# Shaping a minibinder for a bacterial gas vesicle protein

This site on a bacterial gas vesicle protein poses a mixed chemical problem. Aromatic and aliphatic side chains, spread over helix and strand, lie beside charged ones, so a binder must cover the oily surface while leaving the charges with water or a suitable partner.

Target sequence: MSESETTLTKVVNVDSKDWFLQDLIEIVNSGKMSFDVTLTVGGFLVSGTLVGGKEYFEGFGEEFSFGLSGEAAKKVKAAFAKNGNVYTQSGGQPMQPNYIHLKNAHFFHTSGSPVPENRGVWWRGRVSEVSGFSLGALVSEN

Starting 90-residue minibinder: MRSPLEGPVRLAEEIRADFEGEDELAARIAVGYFIALVGYKTARHNLRQDPDGGDADETRALIAELAAEIERYDRIVERRVREYRRRAAR

This is the structural model for those sequences.
């Protein structure tokens, strides 16, 4: 029984997160730069600009507040921007991020046309759900 | 050819293409910065995997060199951001 228990523990301890992708995410979370990537997630490709969590929440808050005016827009943007503070103020947290953020993201399936076809969206996902990645963005030819 | 940086150079060229068209100098800075940052992370990862390996001293020297390059790029980027903000404010 104890030998079986030990063996099962060792097998279950396989890390599902790509450490190299996590290193790239740390670079963008530091705010030093951003760059384009293409991810394989759930049987489709997601292509966009890899950005840090602070930039994501600021950008999401800008889009979310777009239909608001005056002080309401400022308050909504500030509320979402506060969610991004964990990526800059809590620098003592583990260096291996659990989330990945894209700006101007597009989704590609085997049929070829991106969704959306024009300006992309802000996208947030879990690193553990990324089955593969490459640098560079997919673009529509034509 | 036998370039030890063949992979990073191809990657840097792809990043450079993303910036090409608006500001060539900014693209060159971004490429150099990216290479230094990724190289630094990779070298630190390799040292952690084999801290007493036969190339550990060379890896430590590389890490120090890349850290210095990153500091140089940090200063360049900070100056350009300040200049951008001054122009945008006027």
């Amino acid at each position: 029984m104890s030998e079986s228990e030990t063996t099962l523990t060792k097998v279950v301890n396989v890390d599902s997160k790509d450490w190299f992708l996590q290193d790239l995410i740390e670079i963008v979370n530091s705010g030093k730069m951003s760059f384009d990537v293409t991810l394989t997630v759930g049987g489709f490709l997601v292509s966009g600009t890899l950005v840090g969590g602070k930039e994501y929440f600021e950008g999401f808050g800008e889009e979310f507040s777009f239909g608001l005016s005056g002080e309401a827009a400022k308050k909504v943007k500030a509320a979402f921007a506060k969610n991004g503070n964990v990526y800059t103020q809590s620098g003592g947290q583990p260096m291996q991020p659990n989330y990945i953020h894209l700006k101007n993201a597009h989704f590609f399936h085997t049929s070829g046309s991106p969704v959306p076809e024009n300006r992309g969206v802000w996208w947030r996902g879990r690193v553990s759900e990324v089955s593969g990645f490459s640098l560079g963005a997919l673009v529509s030819e034509n | 050819m036998r370039s030890p940086l063949e992979g990073p150079v191809r990657l840097a060229e792809e990043i450079r293409a993303d910036f090409e068209g608006e500001d060539e100098l900014a693209a060159r800075i971004a490429v150099g910065y990216f290479i230094a940052l990724v190289g630094y992370k990779t070298a630190r990862h390799n040292l952690r995997q084999d801290p007493d390996g036969g190339d550990a001293d060379e890896t430590r020297a590389l890490i120090a060199e890349l850290a210095a390059e990153i500091e140089r790029y940090d200063r360049i980027v900070e100056r350009r951001v300040r200049e951008y903000r001054r122009r945008a404010a006027r």

All structures here are computed, and each change in binding is a prediction rather than a measurement. Every mutant carries one or more swaps in the binder and is compared with the working design, the best sequence up to that point.

## 1. L11V/V38Y

Q: What does L11V/V38Y do to the starting design?

A: It is predicted to weaken binding greatly and is dropped. Binder L11, in the strand, originally rests on target L135, and V38, in helix 2, on target F20. The mutant has no reliable pose. Valine may reach too little or tyrosine may crowd the interface, but their effects cannot be separated.

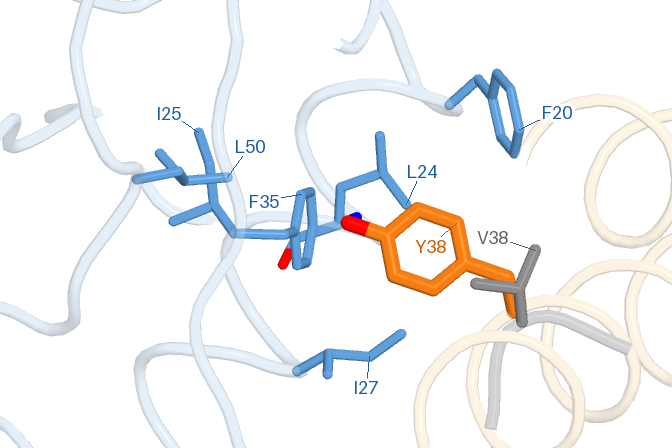
V38Y is overlaid on the earlier pose near target F20, L24 and I27, with the old side chain gray, the new one orange and target residues blue. Throughout, dashed lines are the polar contacts of just the one model drawn; some don't hold up in repeat predictions, and the text doesn't count them.

## 2. F34N/L37V

Q: How does F34N/L37V, in helix 2, fare?

A: Predicted affinity decreases sharply. Binder F34 normally covers target M33, F35 and L135, while L37 meets target I27, K32 and M33. No dependable complex emerges, plausibly because a polar asparagine and a shorter valine cover this oily patch poorly.

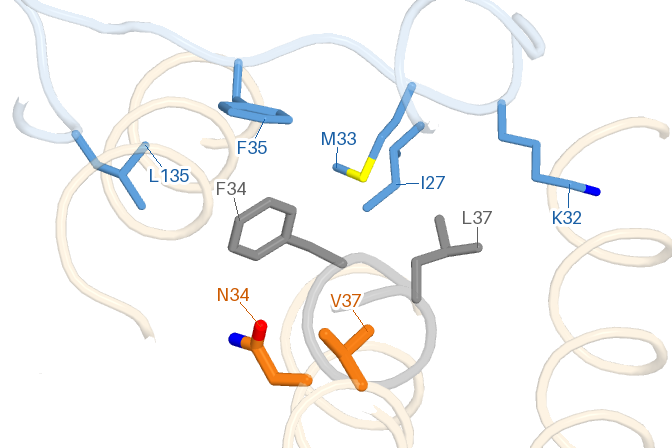
F34N/L37V is laid onto the earlier pose beside target I27, K32, M33, F35 and L135.

## 3. L11M/F34I

Q: What happens with L11M/F34I?

A: Binding is predicted to weaken severely. Both original residues touch target L135, and the mutant cannot be placed with confidence. Since both replacements are hydrophobic, shape probably matters at one or both positions.

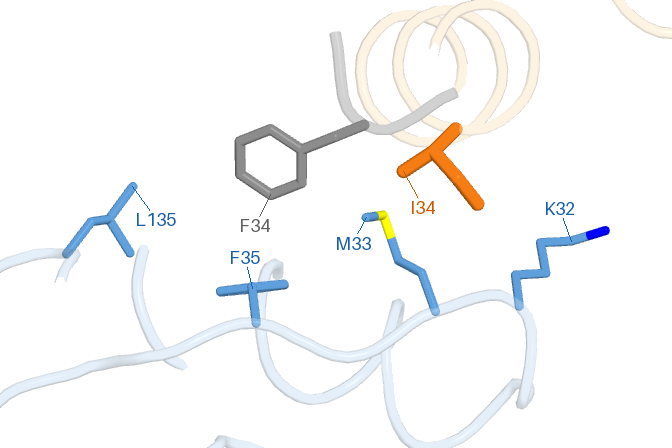
F34I is superimposed on the earlier pose near target M33, F35 and L135.

## 4. H45Y

Q: What is the effect of H45Y alone?

A: Predicted affinity decreases steeply. Binder H45, in helix 2, lies against target W19, and with tyrosine the pose becomes uncertain. The larger ring may not fit there.

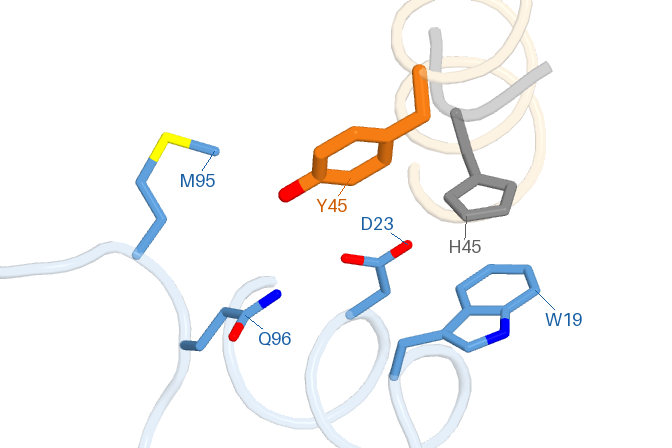
H45Y is overlaid on the earlier pose near target W19 and D23.

## 5. I15M

Q: Does I15M, in helix 1, make a difference?

A: Predicted affinity is about the same, so I15 stays. The pose shifts, but neither side chain holds a steady contact with the target.

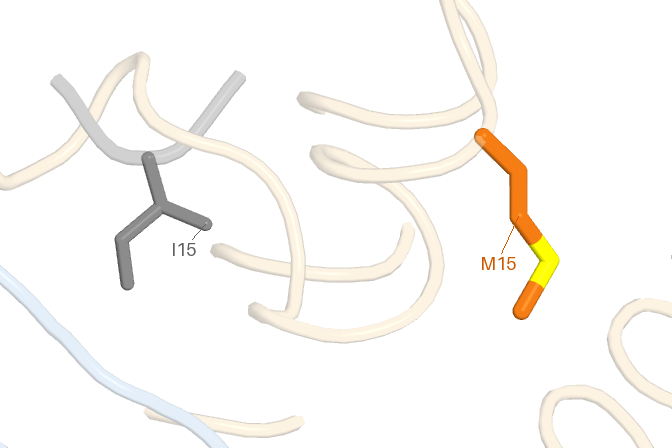
I15M is shown with the old binder laid onto the new pose and no target residue close enough to draw.

## 6. F19V

Q: What about F19V, further along helix 1?

A: It is predicted to strengthen binding and enters the working design. The binder settles differently, yet neither phenylalanine nor valine consistently touches the target, so direct contacts do not explain the gain.

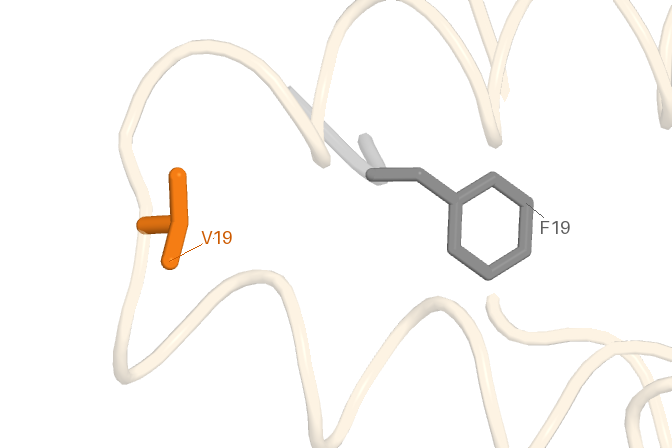
F19V appears with the old binder overlaid on the new pose and no target residue nearby.

## 7. P4H/H45W

Q: How does the working design respond to P4H/H45W?

A: Its predicted affinity decreases greatly, and neither swap is kept. Binder P4, in a loop, only grazes target D36, whereas H45 sits on target W19. The mutant lacks a trustworthy pose. Excess bulk at position 45 would agree with H45Y, though P4H may contribute.

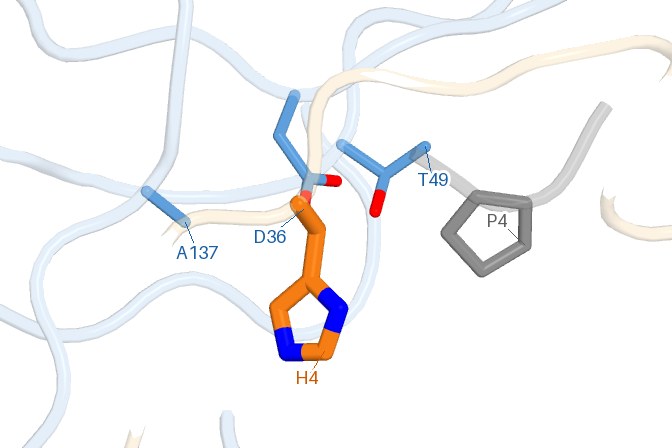
P4H is laid onto the earlier pose near target D36, T49 and A137.

## 8. E6V/Y33T

Q: What follows from E6V/Y33T?

A: The pair is predicted to weaken binding markedly. Binder loop residue E6 has no regular partner, but Y33, in helix 2, leans on target K32. Threonine may be too short to replace that ring, although no reliable pose is available to show this.

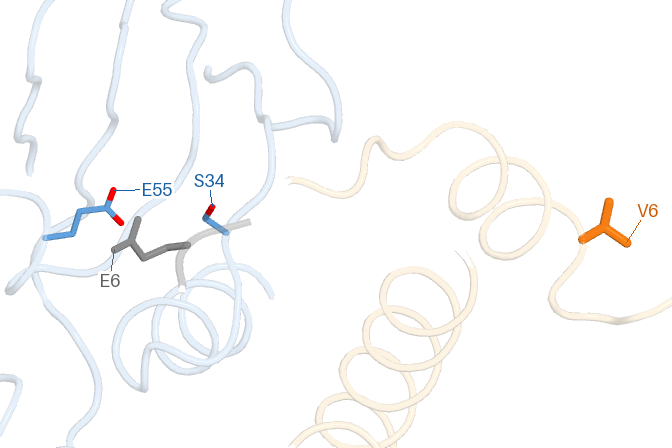
E6V is superimposed on the earlier pose near target S34 and E55.

## 9. R2T/K41G

Q: Where does R2T/K41G lead?

A: To a large decrease in predicted affinity, with no convincing pose. Binder R2 merely brushes target D36, while K41, in helix 2, lies across target D23 and I27 and forms a salt bridge with E26. Glycine cannot supply these contacts and tends to loosen helices, making it the likelier cause.

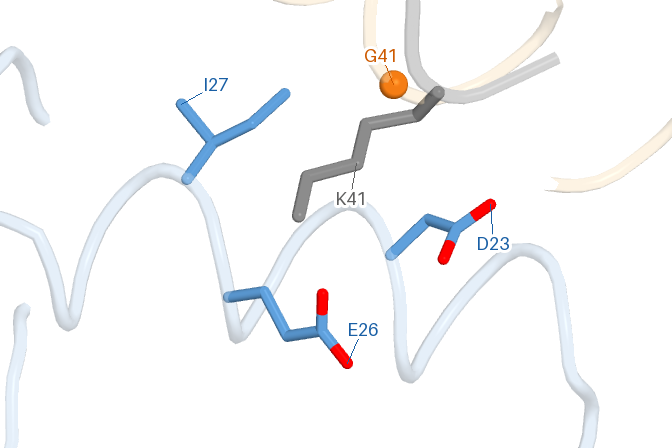
K41G is overlaid on the earlier pose beside target D23, E26 and I27.

## 10. R16Q

Q: How does R16Q, in helix 1, compare?

A: It is predicted to weaken binding, so R16 remains. The swap removes a positive charge, but neither residue steadily engages the target, leaving the loss unexplained.

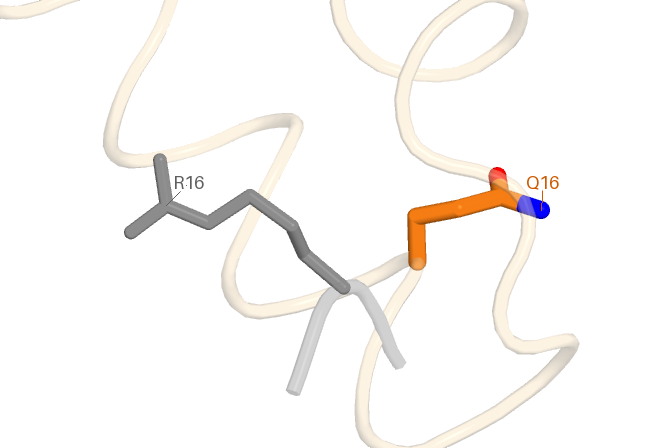
R16Q is shown with the old binder on the new pose and no target residue within drawing range.

## 11. P8I/E13P

Q: What does P8I/E13P do?

A: Predicted affinity increases greatly, and both swaps are carried forward. Binder loop residue P8 has no steady contact, but I8 nestles against target D36 and G136 and makes a backbone hydrogen bond with D36. Position 13, in helix 1, has no lasting contact before or after.

As the pose shifts, binder V9 meets target F35, and binder R10 and A12 bond backbone to backbone with target S34 and K32, respectively. Binder L37 loses its contact with K32. The pattern suggests pairing along the target's strand edge. Isoleucine offers the backbone NH that proline lacks, and P13 may help position the segment, but neither swap is tested alone.

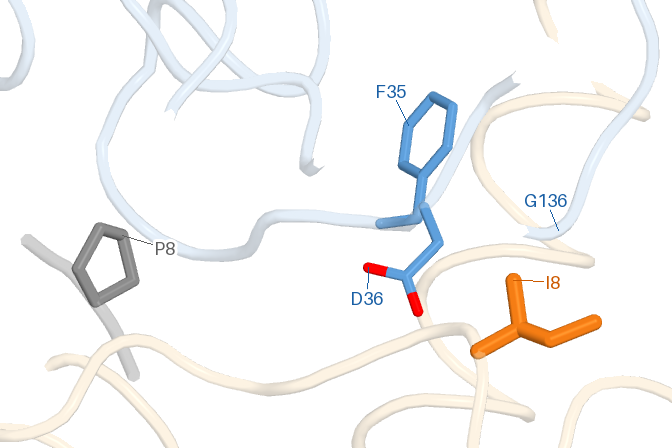
P8I is shown near target F35, D36 and G136, with the old binder laid onto the new pose.

## 12. L11Y/K41R

Q: What is the result of L11Y/K41R?

A: Binding is predicted to weaken greatly, and the mutant is set aside. Binder position 11 skims target K32 and M33 either way. R41 keeps lysine's partners and adds a salt bridge with target D23, but the pose moves. Binder I8 leaves target G136, binder R10 loses its salt bridge with target D36 and hydrogen bond to T49, and binder R16 nears the like-charged target K103. These costs may outweigh the local gain, and either swap could cause them.

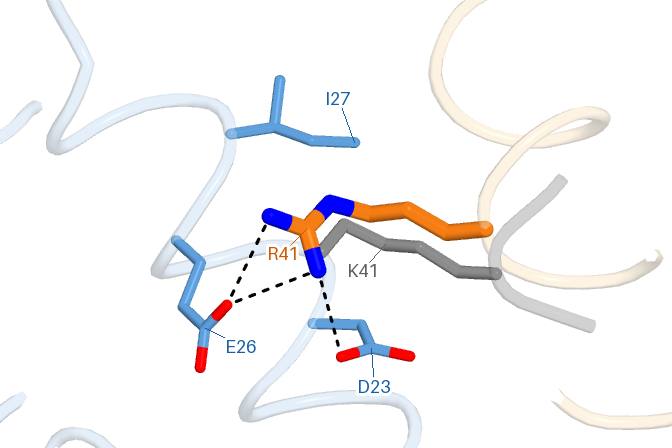
K41R is shown with target D23, E26 and I27.

## 13. D18A/V19F

Q: How does D18A/V19F, in helix 1, perform?

A: Predicted affinity increases, making this the working design. Neither position steadily contacts the target before or after, so the cause is unclear. Phenylalanine returns to position 19, but with a second swap and in a changed design, so this need not contradict mutant 6.

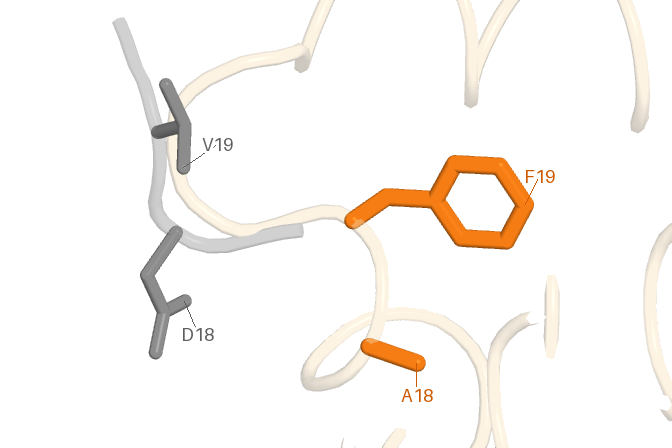
D18A/V19F appears with the old binder on the new pose and no target residue near enough to draw.

## 14. L5E/A30E

Q: What comes of L5E/A30E?

A: The pair is predicted to weaken binding and is not kept. Binder loop position 5 loses its faint touch on target L135, while position 30, in helix 2, still grazes target M33. Binder R2 gains a salt bridge with target D36, and M33 trades binder L37 for V9. Glutamate may be poorly suited to these oily margins.

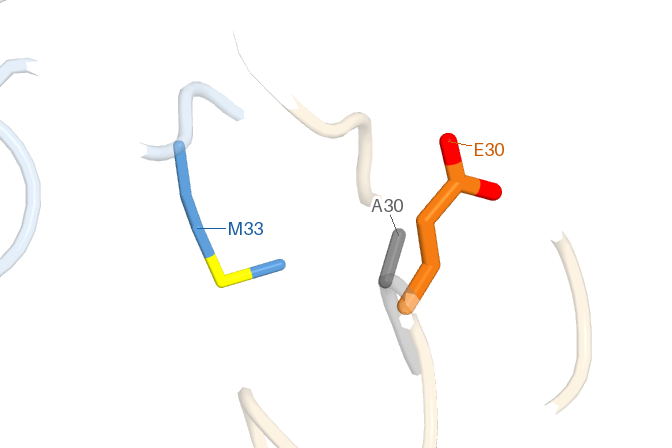
A30E is shown beside target M33.

## 15. L37E/K41E

Q: And L37E/K41E?

A: Predicted affinity decreases. Binder E37 keeps target I27 but loses M33. Binder E41 still touches target D23, yet gives up I27 and the E26 salt bridge. Its negative charge now sits near both target acids, where repulsion is likely.

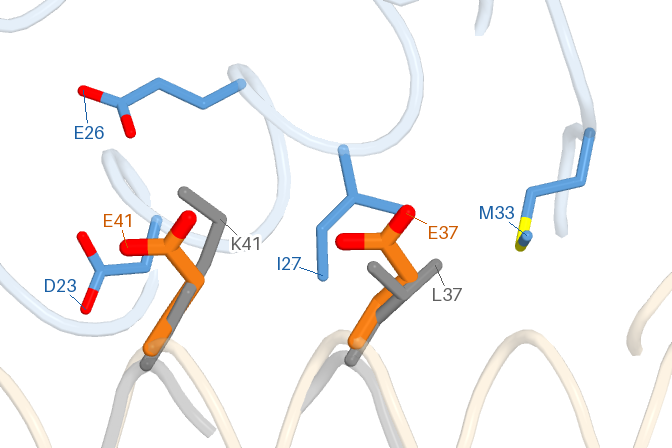
L37E/K41E is shown with target D23, E26, I27 and M33.

## 16. K41V/Y84R

Q: How does K41V/Y84R turn out?

A: Binding is predicted to weaken. Binder V41 retains target D23 but loses I27 and the salt bridge with E26. Position 84, in helix 3, has no steady target contact in either form, so the short, uncharged valine is the more probable cause.

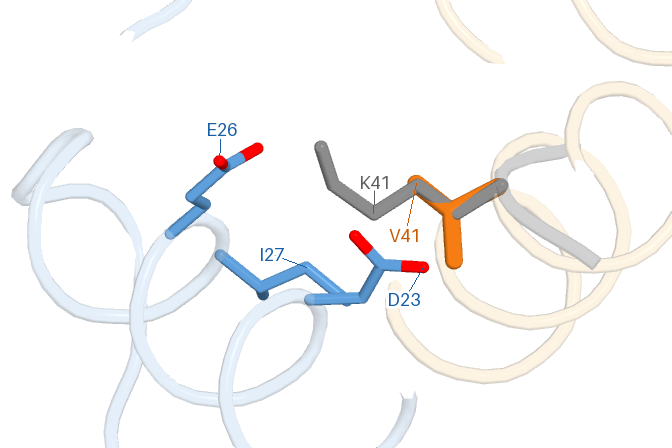
K41V is shown near target D23, E26 and I27.

## 17. F34W/K41L

Q: What does F34W/K41L bring?

A: A decrease in predicted affinity, so the working design stands. Binder W34 holds target M33, F35 and L135 but loses L24, and binder L37 slips off M33. Binder L41 covers target D23 and I27 but cannot form the E26 salt bridge. Disturbed packing and lost charge may both count.

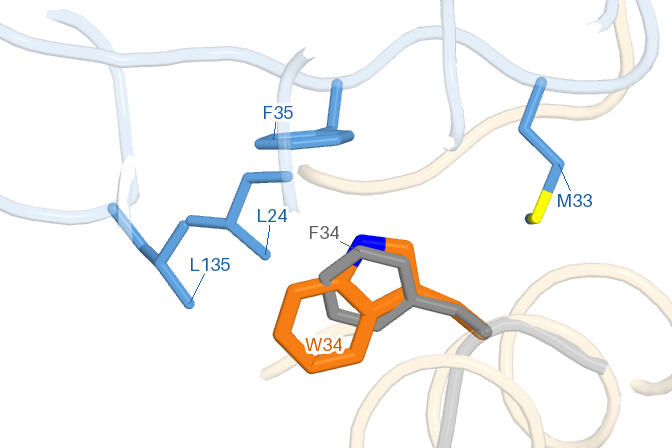
F34W is shown among target L24, M33, F35 and L135.

## 18. A12V

Q: Does A12V, in the loop after the strand, change anything?

A: Predicted affinity is essentially unchanged, and A12 stays. Valine preserves the packing and backbone bond with target K32 and also reaches G31 and M33, while binder F34 picks up target I27. The added contacts bring no evident benefit.

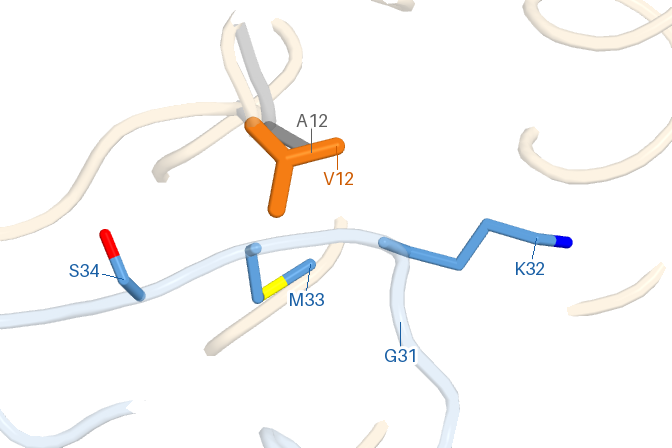
A12V is shown with target G31, K32, M33 and S34.

## What this target wants

The best design overall is mutant 13, which differs from the start by P8I/E13P/D18A. It has a confidently modelled interface and much higher predicted affinity.

Final sequence: MRSPLEGIVRLAPEIRAAFEGEDELAARIAVGYFIALVGYKTARHNLRQDPDGGDADETRALIAELAAEIERYDRIVERRVREYRRRAAR

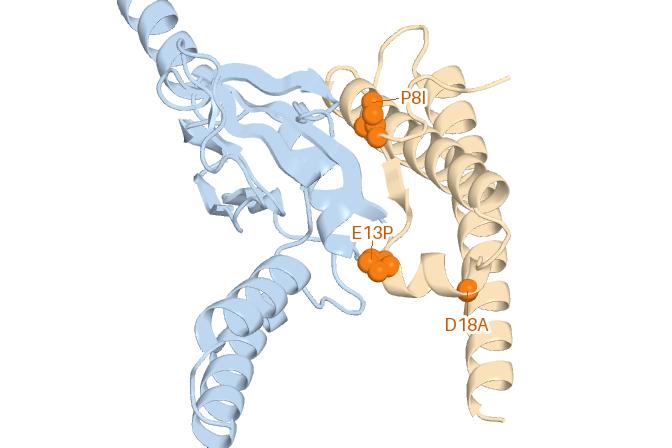
The final complex shows the target in pale blue and the binder in pale orange, with side chains that differ from the start as orange spheres.

The predictions favor backbone pairing of binder I8, R10 and A12 with target D36, S34 and K32, an arrangement that appears with isoleucine at 8 and proline at 13. Side chains support it: hydrophobic binder V9 covers target F35, and positive R10 engages target D36 and T49.

On helix 2, they favor closely fitting hydrophobic residues: F34 against target L24, M33, F35 and L135, L37 against target I27 and M33, and V38 against target F20. Binder position 41 does best with lysine, long enough to cross target D23 and I27 and charged to pair with E26. A compact histidine at 45 suits target W19, while binder I15, aromatic Y33 and acidic D74 surround target K32.

The predictions argue against larger rings at 45, acids beside the oily patch or the target's own acids, and replacing F34 or K41 even with similar residues. Most of these warnings come from paired swaps, so they are firmer for the combinations than for any single residue.